A tryptophan in a loop is the landmark of this site on a YokU family protein from Bacillaceae, which also offers aromatic and acidic side chains to an 83-residue minibinder. Every structure and binding effect here comes from prediction, and none is an experimental finding.

Target sequence: MECLWCEEEGAETFLNTVYWELPDGSRSIELKNVPSVKCRACGVDYQEEDIIEKIETQLLLVETKQLPSSVNYEDFIKMPRCLKKNYLK

Starting binder: QRLRMRERVLADKSLRKKFVKYAKEYGGNPEVLRELVEDISGDLPEEVIALMYLYIKRAEEQGIIYSSPVNLLYLAARDYDNQ

Modelled complex:
Amino acid sequence: MECLWCEEEGAETFLNTVYWELPDGSRSIELKNVPSVKCRACGVDYQEEDIIEKIETQLLLVETKQLPSSVNYEDFIKMPRCLKKNYLK
Amino acid sequence: QRLRMRERVLADKSLRKKFVKYAKEYGGNPEVLRELVEDISGDLPEEVIALMYLYIKRAEEQGIIYSSPVNLLYLAARDYDNQ
Repeated sequence: MECLWCEEEGAETFLNTVYWELPDGSRSIELKNVPSVKCRACGVDYQEEDIIEKIETQLLLVETKQLPSSVNYEDFIKMPRCLKKNYLK
Repeated sequence: QRLRMRERVLADKSLRKKFVKYAKEYGGNPEVLRELVEDISGDLPEEVIALMYLYIKRAEEQGIIYSSPVNLLYLAARDYDNQ
């Protein structure tokens, strides 16, 4: 696939460890095995917009006091959301 | 604001070339990140630049090594956009 940063072919999907600051700014967490893209031509790696939006939406909806400092992406996305935040039909 | 900060950077070919250049040199060395931030300091809002320096310092204090300079930008950009 084409790299968003250098526009060369050679970007491929991979699972990466990334650091994400909580919305309240209190701390960063380590997210392991996040679906990501790495460019073999320039060495940049990044997350696509849909993955960024999934992570940020989940962080707004989960109880962040229960987050460990390091968590697997799939476990994080499956975390229960606060009942008030999930009231919307 | 009409675009998120990361979108503004991606739309700017000159900025993308700088991130690509420093990504090739980076190797996990925080001094390469500081060189990048200095090189782009006139091209992004002062608040974004300050956040990038802050996150370099915090990463060093916590023993965190970003996998590429883009991760640093995304942290600062998200913080900037949410304020």

That tryptophan is target W5. Each round mutates the running best binder, initially the starting design, and is compared with it.

## Round 1

Binder V70, in helix 5, rests against target W5 and V44. What does V70->Y do?

Prediction: The mutant badly underperforms in silico, and no binding mode can be placed reliably. Tyrosine is probably too bulky here.

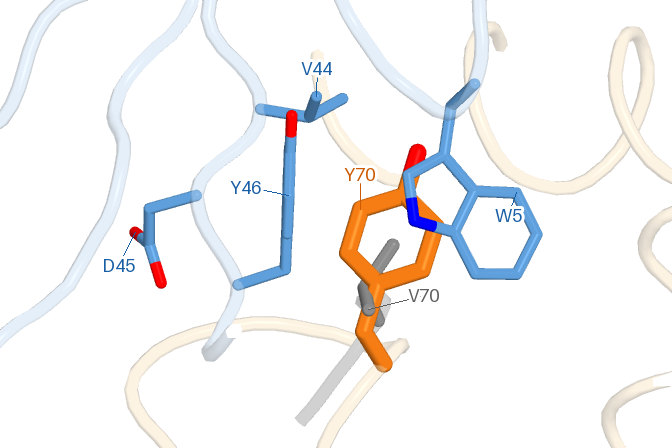
V70->Y near target W5, V44, D45 and Y46, with the old side chain gray, the new one orange and target residues blue. Dashes in these pictures mark polar contacts in a single prediction; a bond that most other predictions lack is treated as absent in the text.

## Round 2

In helix 2, binder R16 lies against target W5, hydrogen-bonds to its backbone and pairs with target E7. How does R16->K fare?

Prediction: Predicted affinity increases, and this becomes the running best. Lysine keeps the packing and salt bridge, while its hydrogen bond goes to the target's L4 backbone. The slimmer cation may fit this loop better.

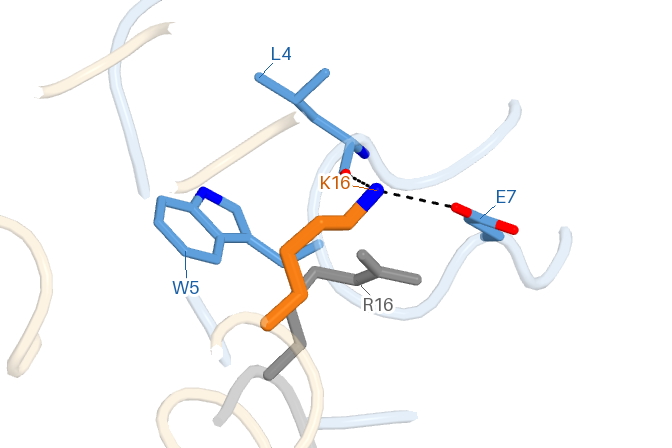
R16->K beside target L4, W5 and E7.

## Round 3

Binder loop residues Y66 and S68 touch target Y19 and D45 respectively. Y74, in helix 5, contacts target W20, I52 and the Q47 backbone. What follows from Y66->D + S68->R + Y74->N?

Prediction: The modelled interaction gets much weaker. R68 trades a backbone hydrogen bond for a salt bridge with target D45, N74 hardly reaches its neighbours, and binder S67 loses its hydrogen bonds. Lost aromatic packing is a plausible cause, but no mutation is tested alone.

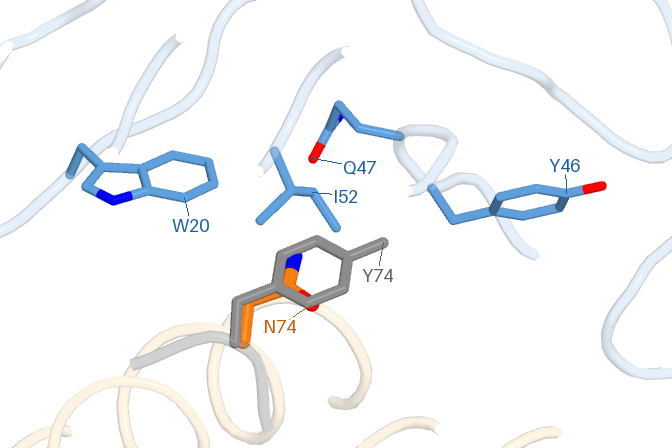
Y74->N among target W20, Y46, Q47 and I52.

## Round 4

Binder I64 sits in a loop against target Y19. What is the effect of I64->V?

Prediction: It is predicted to destabilize the complex greatly. Valine still meets Y19, but contacts with target E56, E21 and S28 shift elsewhere in the binder. Isoleucine's exact shape may help seat the interface.

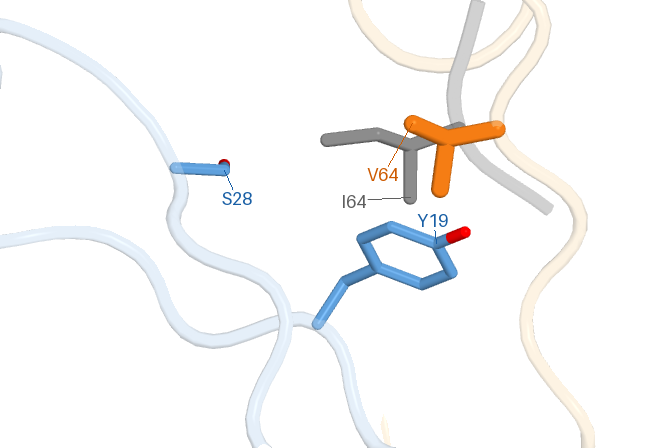
I64->V near target Y19 and S28.

## Round 5

Binder K16 touches target W5 and the L4 backbone, and pairs with target E7. How does K16->Q compare?

Prediction: It is inferior by the score. Glutamine hydrogen-bonds to both backbones and to E7, but cannot form the salt bridge, suggesting that positive charge is useful here.

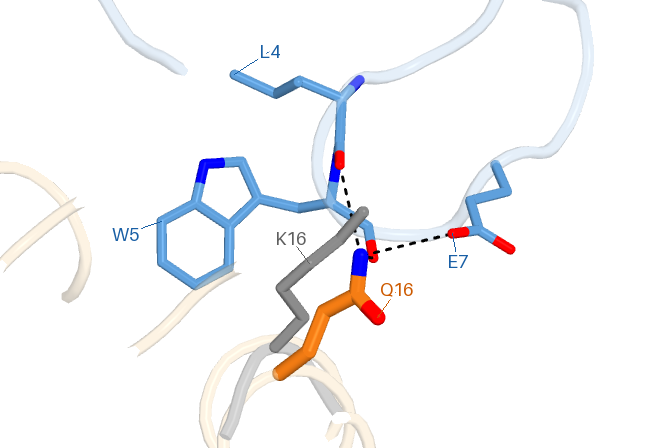
K16->Q beside target L4, W5 and E7.

## Round 6

Binder Y55, in helix 4, leans on target E21. What happens with Y55->F?

Prediction: Predicted affinity decreases sharply, and the binder's placement becomes uncertain. Only a hydroxyl is removed. It may suit the acidic neighbour, but it makes no hydrogen bond to the target in the running best, so the contacts leave this unexplained.

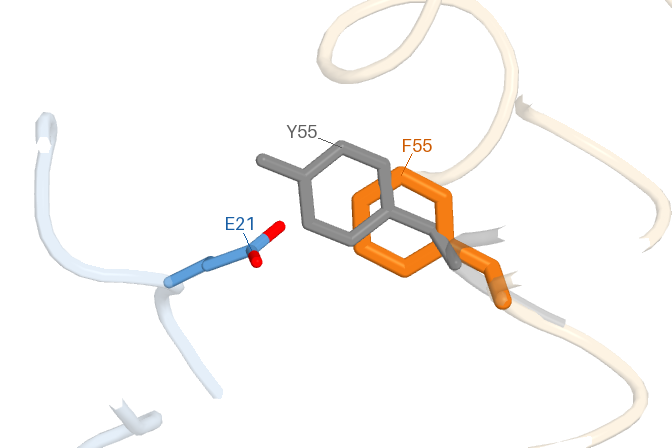
Y55->F next to target E21.

## Round 7

In helix 1, binder V9 packs against target W5. What does V9->N bring?

Prediction: The modelled interaction gets far weaker. Asparagine holds no lasting contact with the target, probably because a polar amide is a poor partner for the tryptophan's ring.

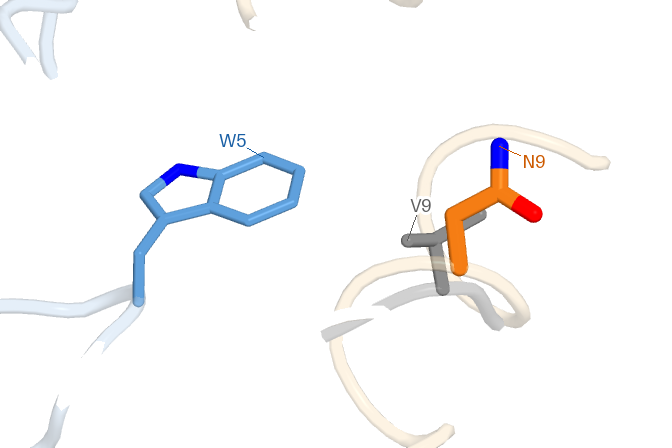
V9->N next to target W5.

## Round 8

Binder I64 still lies against target Y19. How does I64->F fare?

Prediction: This mutant is far inferior by the score. Phenylalanine touches Y19, but binder R6 lets go of target I52 and E56. With both smaller and larger replacements disfavored, shape seems to matter more than hydrophobicity alone.

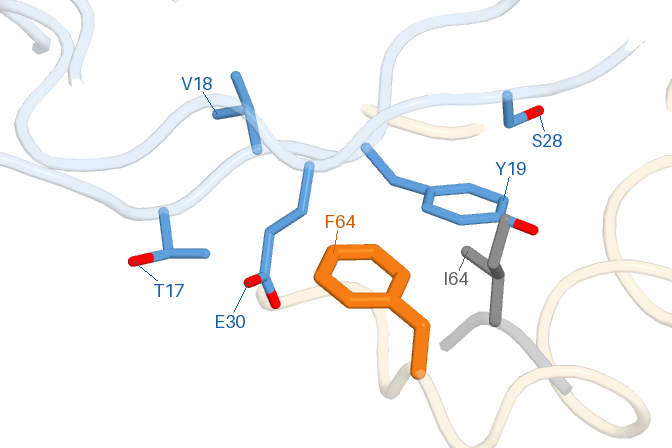
I64->F near target V18, Y19, S28 and E30.

## Round 9

Binder Q62, in helix 4, hydrogen-bonds to target S28. What follows from Q62->R?

Prediction: It is predicted to stabilize the complex and joins K16 in the running best. Arginine keeps the S28 bond, pairs with target E21, and reaches target R27 and the G25 backbone. These additions may help, though they do not show that arginine is required.

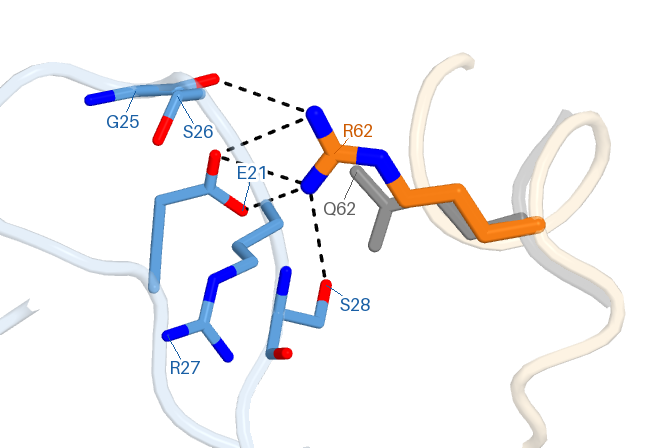
Q62->R among target E21, G25, R27 and S28.

## Round 10

Binder E7, in helix 1, has no persistent target contact. What does E7->R do?

Prediction: Predicted affinity is essentially unchanged, so the running best stays. Arginine only grazes target E49 and E53, probably too loosely for the opposite charges to matter.

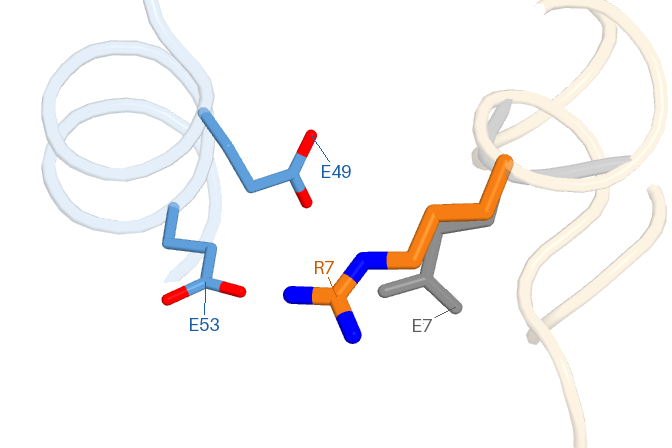
E7->R near target E49 and E53.

## Round 11

Binder R6, in helix 1, pairs with target E49 and E56 and rests on target I52. How does R6->K compare?

Prediction: It underperforms in silico by a wide margin. Lysine keeps only the E49 salt bridge, and binder Y74 loses target W20 and Q47. Arginine's longer reach and broad charged end probably let it span both glutamates.

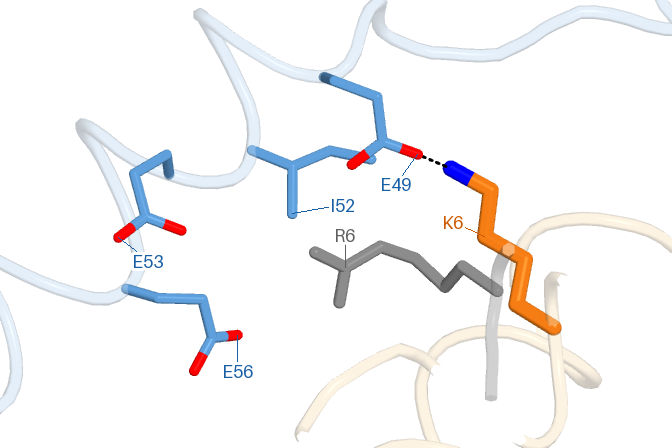
R6->K facing target E49, I52, E53 and E56.

## Round 12

Binder R6 contacts target E49, I52 and E56; K16 contacts target L4, W5 and E7; V70 contacts target W5 and Y46. What comes of R6->F + K16->R + V70->L?

Prediction: Predicted affinity decreases steeply. All the new residues touch target W5, but F6 gives up the salt bridges and R16 reverses round 2. Either could contribute, as could leucine's bulk.

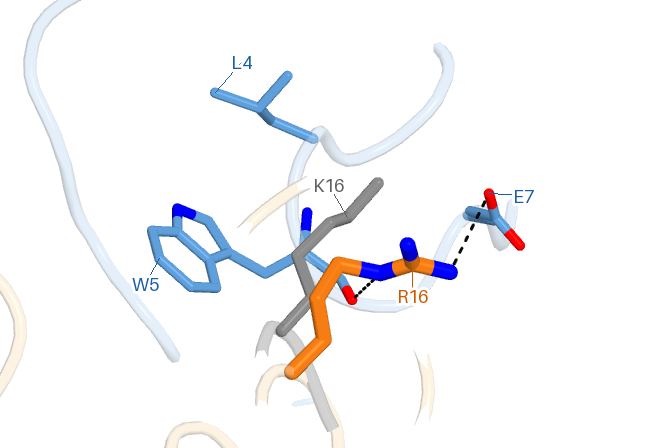
K16->R beside target L4, W5 and E7.

## Round 13

Binder V20, in helix 2, nestles against target W5, C6 and C42. What is the effect of V20->L?

Prediction: The modelled interaction gets weaker. Leucine also reaches target V44, but binder A23 loses that contact, so the larger side chain may crowd this patch.

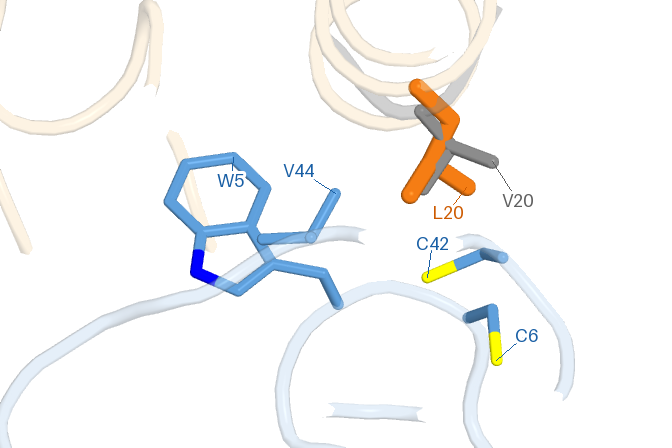
V20->L among target W5, C6, C42 and V44.

## Round 14

Binder A23 (helix 2) touches target V44, R58 (helix 4) pairs with target E21, and N71 (helix 5) just brushes target V18 and Y19. How does A23->Q + R58->K + N71->Q fare?

Prediction: The combination outperforms the running best in silico and replaces it. Q23 covers target G43 and V44, K58 keeps the salt bridge, and Q71 hydrogen-bonds to the target's Y19 backbone. The glutamines' extra reach may help, but credit cannot be divided.

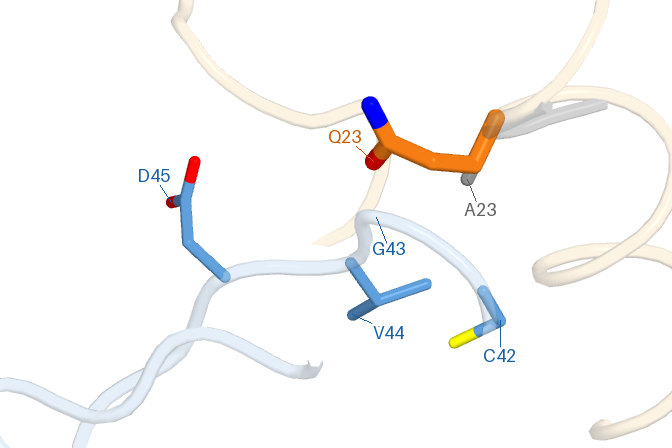
A23->Q near target C42, G43, V44 and D45.

## Round 15

Binder R6 engages target E49, I52 and E56; Y55 touches target E21; R62 meets target E21, R27 and S28. What happens with R6->Y + Y55->K + R62->Q?

Prediction: The set is predicted to destabilize the complex. K55 gains a salt bridge with target E21, but Y6 turns to target W5, Q62 scarcely reaches S28, and binder L75 and R78 leave target W20. The losses plausibly outweigh the gain, with no single cause isolated.

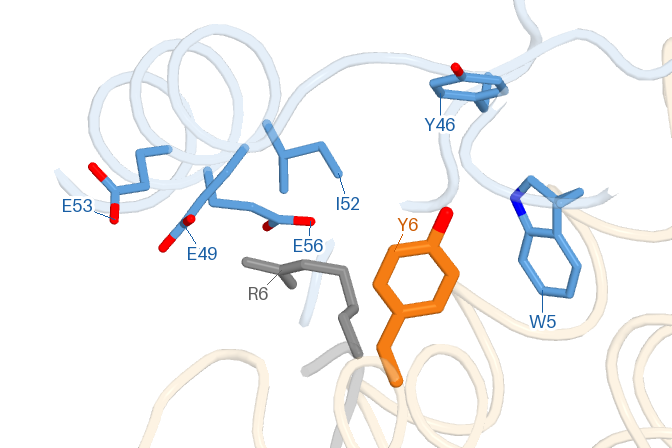
R6->Y near target W5, E49, I52 and E56.

## Round 16

Binder R62 contacts target E21, R27 and S28. What does R62->I do?

Prediction: The two are about level by the score, and R62 stays. Isoleucine only skims S28, so the contacts do not explain the tie. Arginine's interactions appear dispensable in this background.

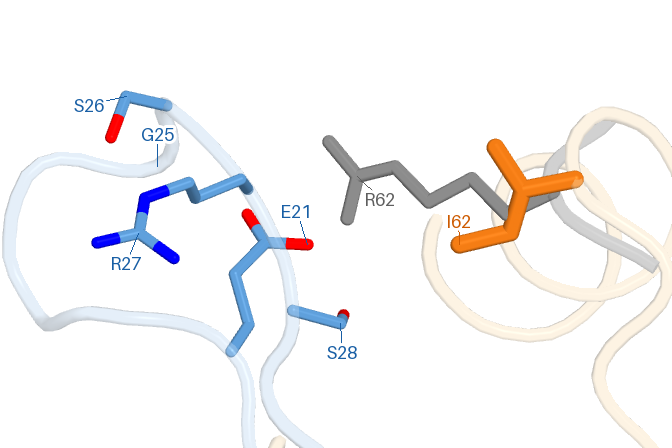
R62->I near target E21, G25, R27 and S28.

## What the target wants

The overall best is the round 14 design, carrying R16->K + A23->Q + R58->K + Q62->R + N71->Q. It is far superior to the start by the score, and its interface is predicted with confidence.

Final binder: QRLRMRERVLADKSLKKKFVKYQKEYGGNPEVLRELVEDISGDLPEEVIALMYLYIKKAEERGIIYSSPVQLLYLAARDYDNQ

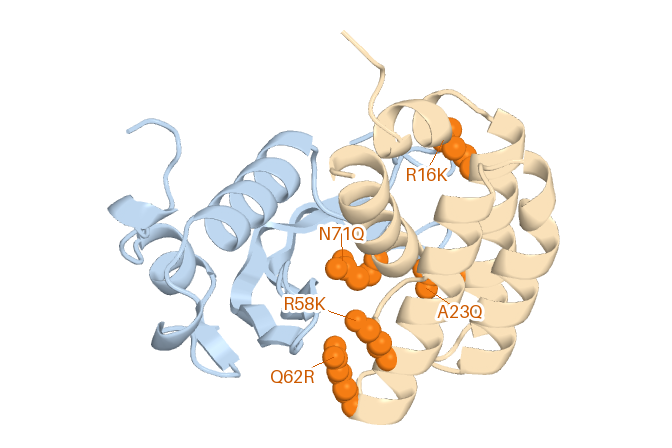
The final complex, with the target pale blue, the binder pale orange and side chains that differ from the start as orange spheres.

The predictions favor a close hydrophobic fit around target W5, supplied by binder V9, L10, F19, V20, V70 and L73. They disfavor a polar amide at 9 and extra bulk at 20 or 70. Binder I64 is preferred against target Y19, while Y74, L75 and R78 cover target W20, though those three were never tested singly.

At the target's glutamates, the models favor particular side chains: binder R6 spanning E49 and E56, K16 at E7, and Y55, hydroxyl included, at E21. Binder Q23, K58 and Q71 are supported only as a group, and positions 7 and 62 show some tolerance. Above all, the predictions advise against assuming that a conservative swap is safe at binder positions 6, 55 or 64.